The binder covers a patch of the surface-adhesin protein E-like domain-containing protein where strands carrying polar, basic and aromatic side chains run beside the leucine-rich start of a helix, with loops around the rim. It is a 69-residue minibinder that lies across this patch mainly through its third helix. All structures and binding effects here are model predictions, and experiments might show something different.

Target sequence: MNRLWCLSAVLLLGGCSHGGVQQAPVPQAPPAAPLGMFKVVESPELATYFAANSLGLYQNNPQLRQFYLVNNYAKPAQLSGKPPINSSRAIRVINCERDETAQFGRVYFSEPFAQGVEVMRKEEVPQWAGFPRQSLLGELRNMACGIDAARLGAPPFEAPTH

Starting binder: MSVKEFLKELREFIKFMENLGEEEKKKELKKFKKKVRKSIKNMSKEEKYEFYGSSIEFLDIIDIFIEAI

Modelled complex:
């Protein structure tokens, strides 16, 4: 019994009988990113997405932008007695005036795009640090700070206070 | 250590681990994490500034691989 993947949506196109693995690979495209998630890192190890629909003001401060970053891992992390980790969602805040940033925590999930069940979480005291404009954090700064504060509604999630 | 050098070492390390048993994986992960931490500690302020700016999300990979609990 080949457990491969004649199971895709094509299912019954046949073609498994010679060369065996007549693909039905057309419907196998990876799941599309949810609306409003923009890939900012593409690598063999992980993909990182900026969740634009999560963007808001941190503590009503027009210079502080809070948002989610989502990591999809290429290899699931296996923890004993728990579902595998396939993604995470971090809370990040960027100071648009000082070009400083801090991570406020990260939650790890069993499915890509922060879906499925929460497997683990890391609570963090934010550590603020500067970053160059020509960097990943600089790119995130451009996206998070490029929208006028007046256009941001109520923040879509409550970030921890410190 | 530059961002480019770090990513190269990370990728080589991940390949190295593919052939290891579970106990060896844990041991080598701890060694690699210590190596990376020491390299960062030895960076100047400007080197850290440049390094974290582009490497921050890749450091998460090291953390999730050693958290067996």
């Amino acid at each position: 019994m080949n457990r491969l993947w004649c199971l895709s949506a094509v299912l019954l196109l046949g073609g498994c009988s010679h060369g065996g693995v007549q693909q039905a690979p057309v419907p196998q495209a990876p799941p599309a990113a949810p609306l409003g998630m923009f890939k900012v890192v593409e690598s063999p190890e992980l993909a990182t997405y900026f969740a634009a629909n999560s963007l808001g003001l941190y503590q009503n401060n027009p210079q502080l932008r809070q948002f989610y970053l989502v990591n999809n891992y290429a290899k699931p992390a296996q923890l004993s007695g728990k579902p595998p980790i396939n993604s995470s969602r971090a809370i990040r805040v960027i100071n648009c005036e000082r070009d400083e940033t801090a991570q406020f925590g990260r939650v790890y999930f069993s499915e890509p795009f922060a879906q499925g069940v929460e497997v683990m979480r890391k609570e963090e005291v934010p550590q603020w640090a500067g970053f160059p404009r020509q960097s990943l954090l600089g790119e995130l700064r451009n996206m998070a700070c490029g929208i006028d504060a007046a256009r941001l509604g109520a923040p879509p999630f409550e970030a921890p206070t410190h | 250590m530059s961002v480019k050098e770090f990513l190269k070492e990370l990728r080589e390390f991940i390949k190295f681990m593919e052939n290891l048993g579970e106990e060896e994986k844990k041991k080598e992960l701890k060694k690699f994490k210590k190596k990376v931490r020491k390299s960062i500690k030895n960076m100047s302020k400007e080197e850290k500034y440049e390094f974290y700016g582009s490497s921050i999300e890749f450091l998460d990979i090291i953390d999730i691989f050693i958290e067996a609990i």

Each design is made from the parent sequence, meaning the best binder so far, and is compared with it.

Is G53H with D63E a neutral change for binding? The backbone of binder Gly53 hydrogen-bonds to target Ser135, Leu136 and Leu137, while binder Asp63 forms a salt bridge with target Lys122.

No, it is predicted to be highly detrimental, and the binder has no reliable placement. Histidine may be too large for a spot where the backbones meet, although D63E could contribute.

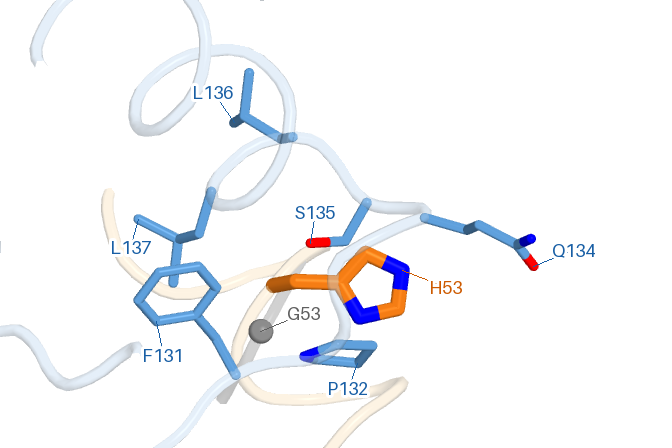
G53H near target Ser135, Leu136 and Leu137, with the old side chain in gray, the new one in orange and target residues in blue. The close-ups each come from a single predicted structure, whose polar contacts are dashed; the text counts only contacts that most of the models share.

Is the D60Y and A68Y design better, worse or tied? Binder Asp60 pairs with target Arg106 and hydrogen-bonds to Asn71, Tyr73 and Tyr108; binder Ala68 only grazes target Leu79.

Far worse, by prediction. Tyr60 still touches target Arg106 but now hydrogen-bonds to Gln103 and Glu124, while Tyr68 rests on the target loop from Ala77 to Leu79. These gains probably cannot replace the aspartate's salt bridge and polar network.

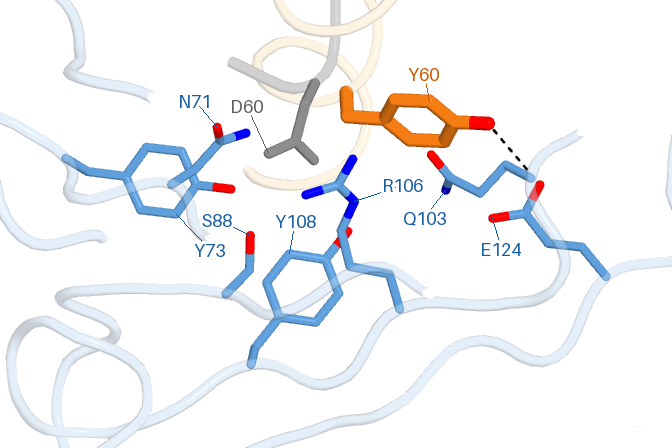
D60Y among target Asn71, Tyr73, Gln103, Arg106, Tyr108 and Glu124.

Would combining R11K, Y49F, S54F and F65Y give a better binder? Binder Arg11, in the first helix, pairs with target Glu45. Binder Tyr49 lies along target Gly130 to Pro132, bonding to the Phe131 backbone. Binder Ser54 bonds to the target's Leu136 backbone, and binder Phe65 has no steady contact.

No, a much worse one is predicted, with no dependable bound structure. Removing the hydroxyls at 49 and 54 may cost hydrogen bonds, but the four effects cannot be separated.

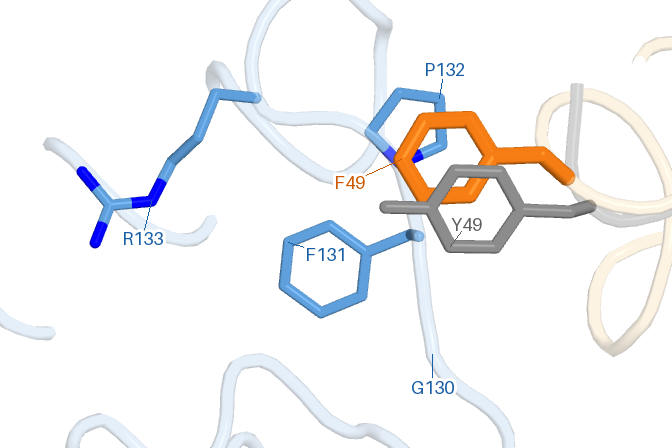
Y49F, overlaid on the parent's pose, beside target Gly130, Phe131 and Pro132.

Is I14V with E57K positive, negative or null for affinity? Binder Ile14 brushes target Glu45. Binder Glu57 pairs with target Arg106, hydrogen-bonds to Asn71 and touches Leu69 and Leu136.

Strongly negative, the prediction says, and the binder's position becomes uncertain. A likely cause is that lysine puts a positive charge beside target Arg106, turning attraction into repulsion.

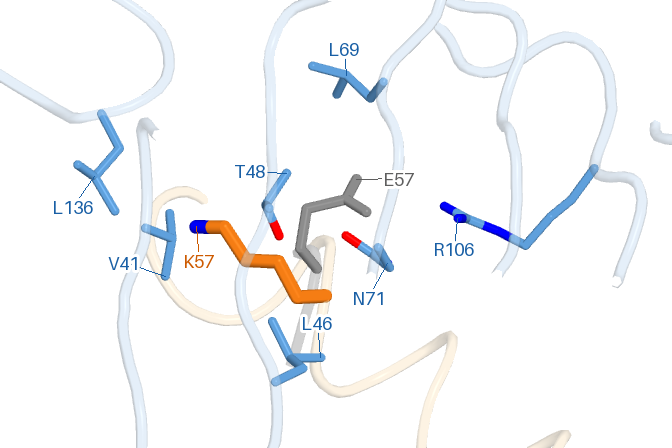
E57K near target Leu69, Asn71, Arg106 and Leu136.

Do G53V and I64M leave binding unchanged? Binder Gly53 meets the start of the target helix, and binder Ile64 rests against target Tyr73, Ala77 and Tyr108.

No, predicted binding suffers badly, and no convincing complex emerges. Branched valine, like histidine, may hold the backbones apart, though the methionine's share is unknown.

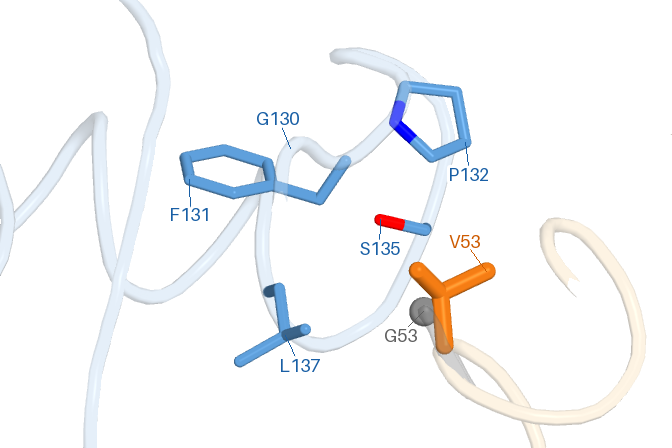
G53V beside target Pro132, Ser135 and Leu137.

Which describes R11M with S54Y: better, worse or a tie? Binder Arg11 makes the salt bridge to target Glu45, and binder Ser54 hydrogen-bonds to the target backbone at Leu136.

Worse by a wide computed margin, with no trustworthy arrangement to inspect. Methionine cannot keep the charge pair, and tyrosine is probably too long to reproduce serine's bond.

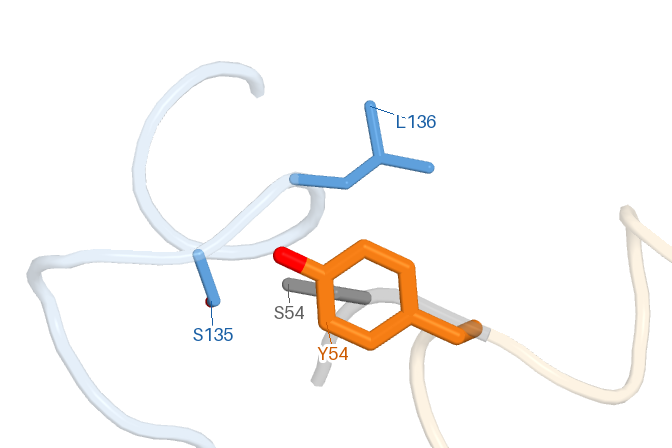
S54Y, overlaid on the parent's pose, next to target Ser135 and Leu136.

Would Y49I with E57D improve on the parent sequence? Binder Tyr49 covers the target's Gly130 to Pro132 loop, and binder Glu57 reaches target Asn71 and Arg106.

No, this binder is expected to be far weaker, and its placement is unresolved. The charge is preserved, so shorter reach at 57, loss of the ring at 49, or both may be responsible.

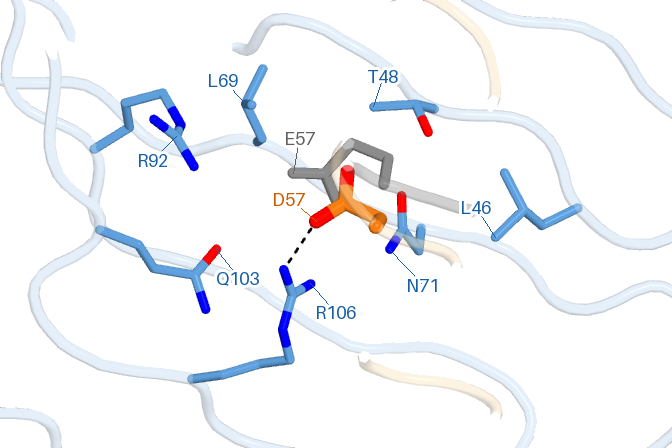
E57D near target Thr48, Asn71 and Arg106.

How does R11H with G53A rate for affinity: positive, negative or null? Binder Arg11 pairs with target Glu45, and the backbone of binder Gly53 bonds to target Ser135, Leu136 and Leu137.

Positive, as modelled, and both substitutions enter the parent sequence. His11 touches target Pro44 and hydrogen-bonds to Glu45. Ala53 loses the bond to target Ser135 but keeps those to Leu136 and Leu137 and now touches Pro132, suggesting there is room for a methyl group. Binder Ile14 and Ile61 also gain contact with target Lys75 and Tyr73, respectively. Either substitution could supply the benefit.

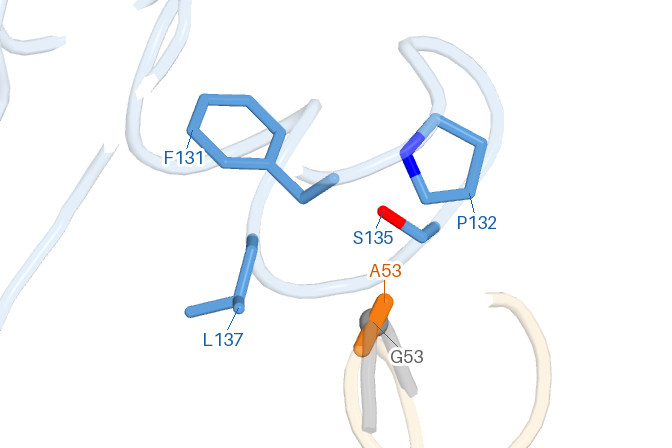
G53A beside target Phe131, Pro132, Ser135 and Leu137.

Is L10F with S54N neutral as far as binding goes? Binder Leu10 has no lasting target contact, and binder Ser54 bonds to the backbone of target Leu136.

No, it is computed to be very harmful. Phe10 reaches target Glu45, while Asn54 keeps the backbone bond and adds contact with target Ser135. Binder Ile14 loses touch with target Glu45, but the contacts do not explain so large a drop.

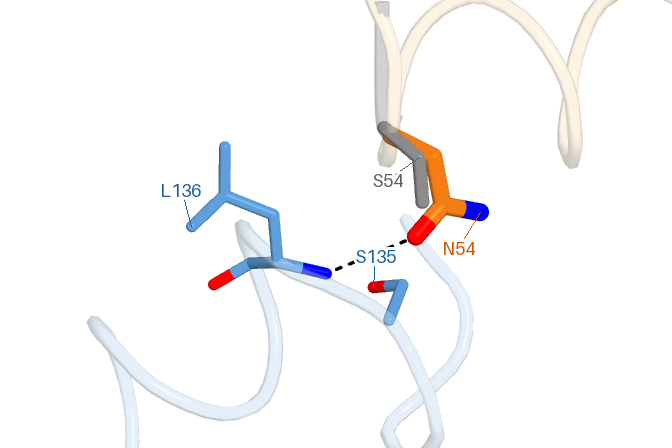
S54N next to target Ser135 and Leu136.

Does E50Y with I56F come out better, worse or level? Binder Glu50 leans on target Pro132, while binder Ile56 only skims target Arg92 and Leu137.

Better, by prediction, and both are carried forward. Tyr50 stays on target Pro132, and Phe56 settles against target Leu69, Arg92, Leu136 and Leu137. The phenyl ring plausibly fills a largely hydrophobic hollow that isoleucine left open. Aromatic rings also sit well on proline, so the credit may be shared.

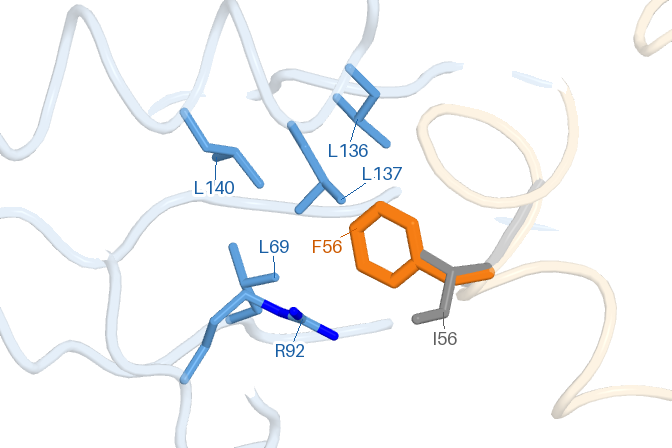
I56F among target Leu69, Arg92, Leu136, Leu137 and Leu140.

Would ordering Y49E, S54N, F58H and I61L together give a better binder? Binder Tyr49 lines target Gly130 to Pro132, and binder Ser54 bonds to target Leu136. Binder Phe58 covers target Val41, Ser43 and Leu46, while binder Ile61 touches target Glu45, Leu46 and Tyr73.

Yes, a better binder is predicted, and all four join the parent sequence. His58 hydrogen-bonds to target Ser43 while still touching Leu46, which may suit this partly polar edge. Asn54 keeps its bond and adds target Ser135, Glu49 retains only target Gly130, and Leu61 keeps target Glu45 and Tyr73. Binder Asp60 gains a salt bridge to target Lys122, although binder Ala53 loses its bond to target Leu136. S54N also appeared in a losing design, so its own value is unclear.

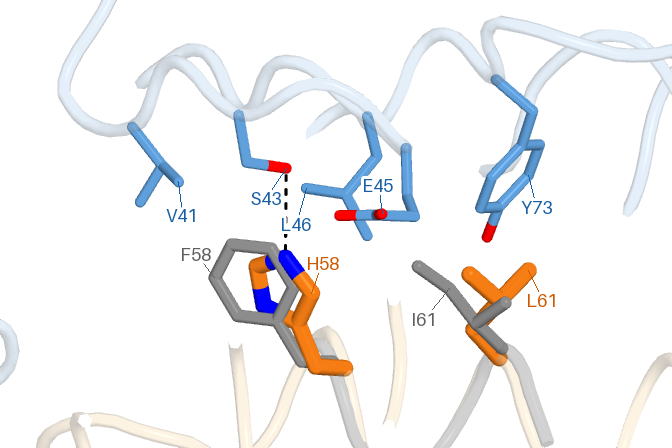
F58H and I61L near target Val41, Ser43, Glu45, Leu46 and Tyr73.

Are H11F, E18L, Y50L and A53F together positive, negative or null for affinity? Binder His11 bonds to target Glu45, and binder Glu18 pairs with target Lys75. Binder Tyr50 and Ala53 sit against target Pro132 and Leu137, respectively.

Sharply negative in the prediction, which finds no settled binding mode. Phenylalanine probably overfills the space at 53, and the first helix also gives up polar side chains that engaged the target.

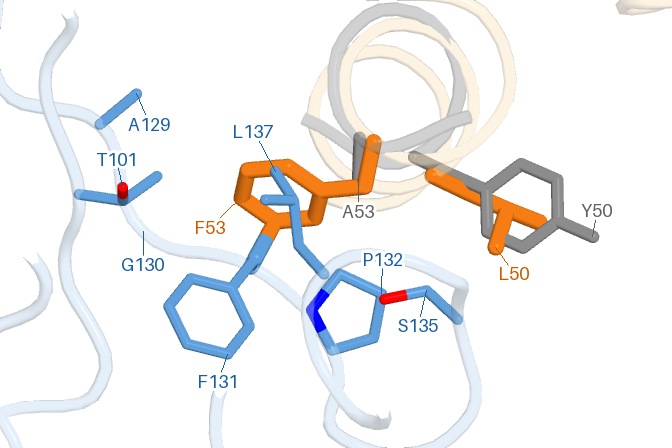
A53F and Y50L near target Phe131, Pro132, Ser135 and Leu137.

Is the set E49R, A53V, E57T and D60E neutral? Binder Glu49 touches target Gly130, binder Ala53 meets target Leu137, and binder Glu57 and Asp60 both pair with target Arg106.

No, the expected loss is severe, and the binder cannot be placed with confidence. Valine may again crowd position 53, while threonine lacks the charge and reach of glutamate.

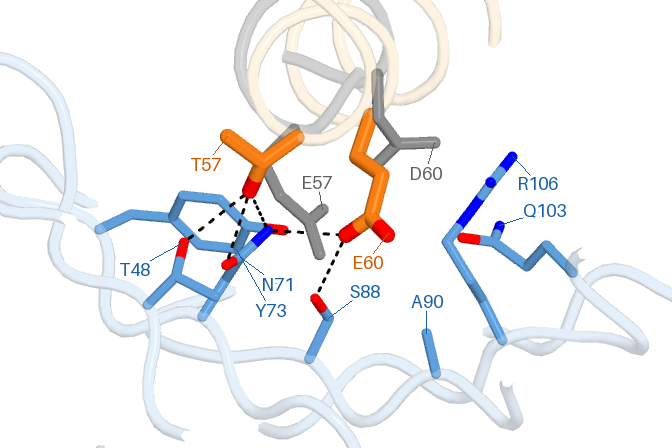
D60E and E57T near target Asn71, Tyr73 and Arg106.

Should E49I with F56Y be tagged better, worse or a tie? Binder Glu49 contacts target Gly130, and binder Phe56 nestles among target Leu69, Arg92, Leu136 and Leu137.

Much worse, as computed, with the bound geometry left in doubt. Burying a hydroxyl among leucines could be costly, but isoleucine at 49 appeared in an earlier losing design too.

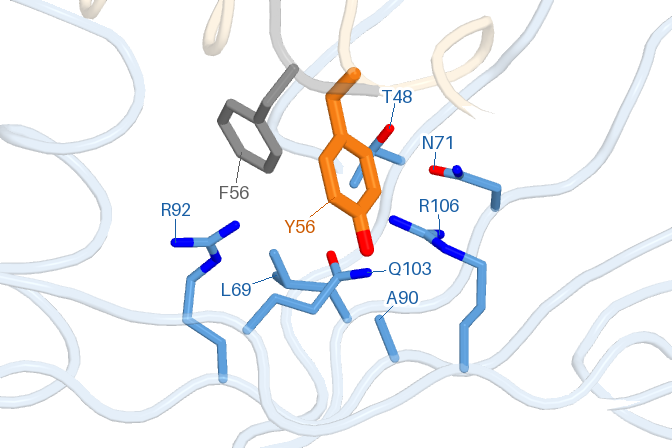
F56Y, overlaid on the parent's pose, near target Leu69, Asn71 and Arg92.

Would H11N, E57G, H58K and A68D yield a stronger binder? Binder His11 and His58 hydrogen-bond to target Glu45 and Ser43, respectively. Binder Glu57 engages target Leu46, Thr48, Asn71 and Arg106, while binder Ala68 hardly reaches target Gln78 and Leu79.

No, a far weaker one is predicted, without a clear docking position. Glycine removes the acid facing target Arg106 and tends to loosen helices, making it a plausible contributor.

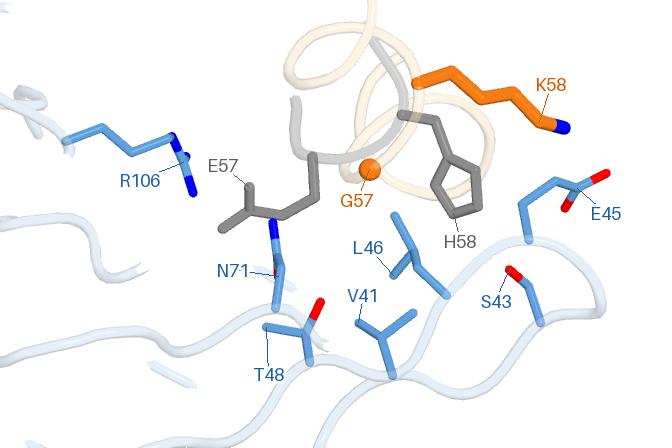
E57G and H58K near target Ser43, Leu46, Asn71 and Arg106.

Do E49R, A53G, N54F and L61M rate as positive, negative or null? Binder Glu49 touches target Gly130, binder Ala53 and Asn54 bond to the target backbone at Leu137 and Leu136, and binder Leu61 contacts target Glu45 and Tyr73.

Heavily negative for predicted affinity, and the binder shifts. Arg49 pairs with target Glu139, Gly53 scarcely meets target Leu137, Phe54 moves onto target Val41 and Ser43, and Met61 adds target Leu46. Binder Glu18 loses its salt bridge to target Lys75. The new contacts apparently do not repay the loss of the original alignment.

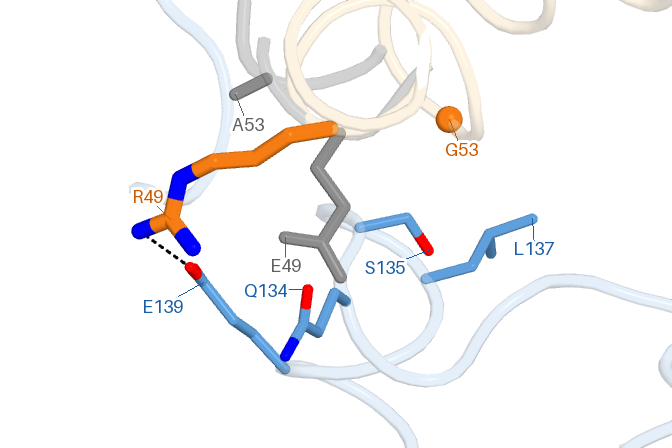
E49R and A53G, with the parent overlaid on the new pose, near target Gln134, Ser135, Leu137 and Glu139.

Is exchanging the acids, E57D with D60E, a neutral change? Binder Glu57 touches target Leu46, Thr48 and Asn71, binder Asp60 engages target Tyr108 and Lys122, and both pair with target Arg106.

No, it is predicted to be detrimental. Both acids still pair with target Arg106, but Asp57 no longer reaches target Leu46 or Thr48. Glu60 gains a hydrogen bond to target Tyr73, yet both it and binder Asp63 lose their salt bridges to target Lys122. Side-chain length seems to matter along with charge.

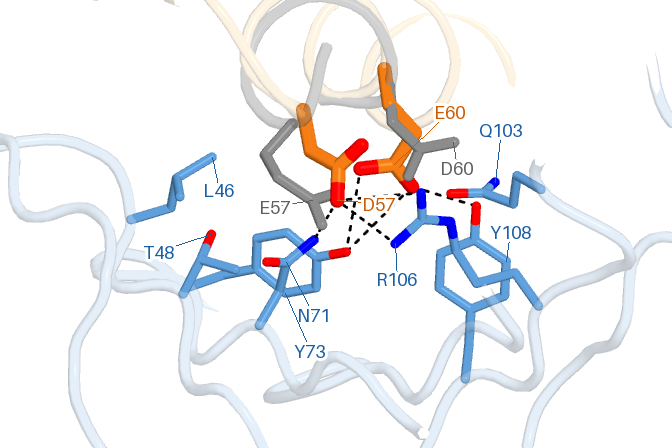
E57D and D60E among target Asn71, Tyr73, Arg106 and Tyr108.

Is a design with E49T, E57L, H58Y and D60F better, worse or tied? Binder Glu49 touches target Gly130, binder His58 bonds to target Ser43, and binder Glu57 and Asp60 share target Arg106.

Far worse in the prediction, with the binder displaced. Thr49 makes only glancing contact, and Tyr58 keeps the bond to target Ser43. Leu57 lies against target Val41, Thr48 and Leu136, and Phe60 against target Arg106. Covering that arginine while removing both its acidic partners is probably expensive.

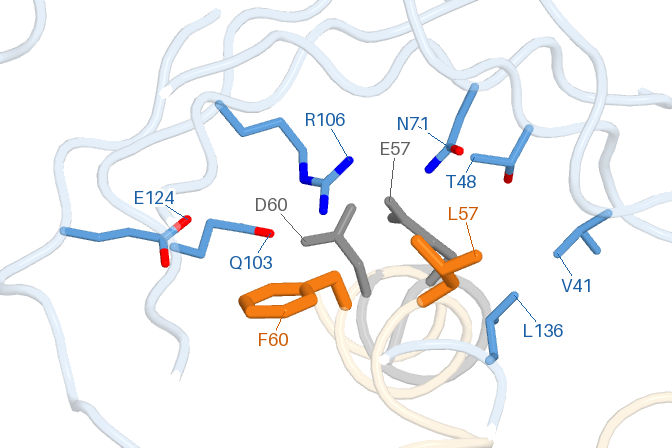
E57L and D60F near target Val41, Thr48, Arg106 and Leu136.

Would I64L with E67L give a better binder than the parent sequence? Binder Ile64 rests on target Tyr73 and Tyr108, and binder Glu67 on target Met120.

No, a roughly equivalent one is predicted, so the parent sequence stays. Leu64 adds target Ala77 and Ile85, and Leu67 keeps target Met120. Losses elsewhere, including the salt bridge from binder Asp63 to target Lys122, may offset the extra packing.

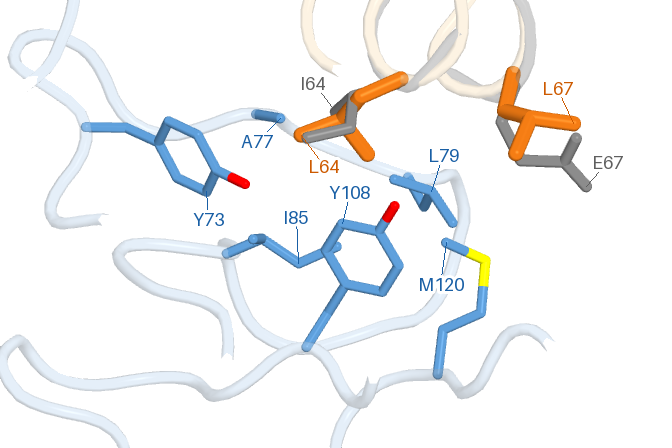
I64L and E67L near target Tyr73, Ala77, Ile85, Tyr108 and Met120.

The best design overall carries R11H, Y49E, E50Y, G53A, S54N, I56F, F58H and I61L. It is predicted to bind far better than the starting binder, through a confidently modelled interface.

Final binder: MSVKEFLKELHEFIKFMENLGEEEKKKELKKFKKKVRKSIKNMSKEEKEYFYANSFEHLDLIDIFIEAI

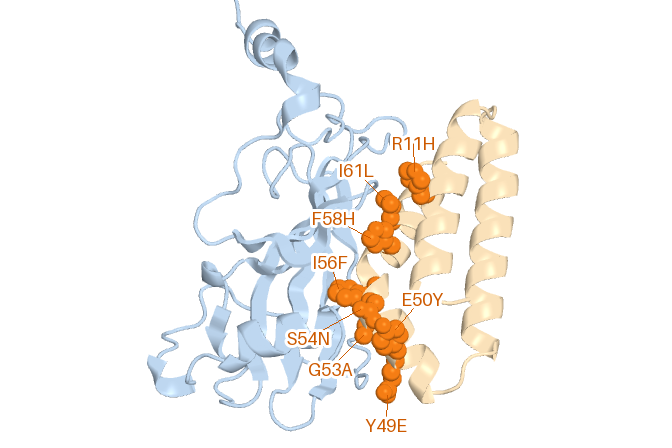
The final complex, with the target in pale blue, the binder in pale orange and side chains that differ from the start as orange spheres.

For this target, the predictions favor a helix with an acidic center: binder Glu57 and Asp60 sharing target Arg106, supported by hydrogen bonds to target Asn71 and Tyr108 and by salt bridges from binder Asp60 and Asp63 to target Lys122. Where the binder meets the start of the target helix, they favor a small residue such as alanine at 53, a compact polar one at 54 and phenylalanine at 56 against the leucines. Around this core, the favored binder has tyrosine at 50, histidines at 11 and 58 for hydrogen bonding, glutamate at 18 facing target Lys75, and aliphatic side chains at 61 and 64 against target Tyr73. Leucines at binder positions 64 and 67 appear to be tolerated.

The predictions argue against branched or bulky residues at 53, aromatic rings at 54, and removing or resizing the central acids or reversing the charge at 57. Because every design changed several residues at once, these preferences are inferences from combinations of substitutions.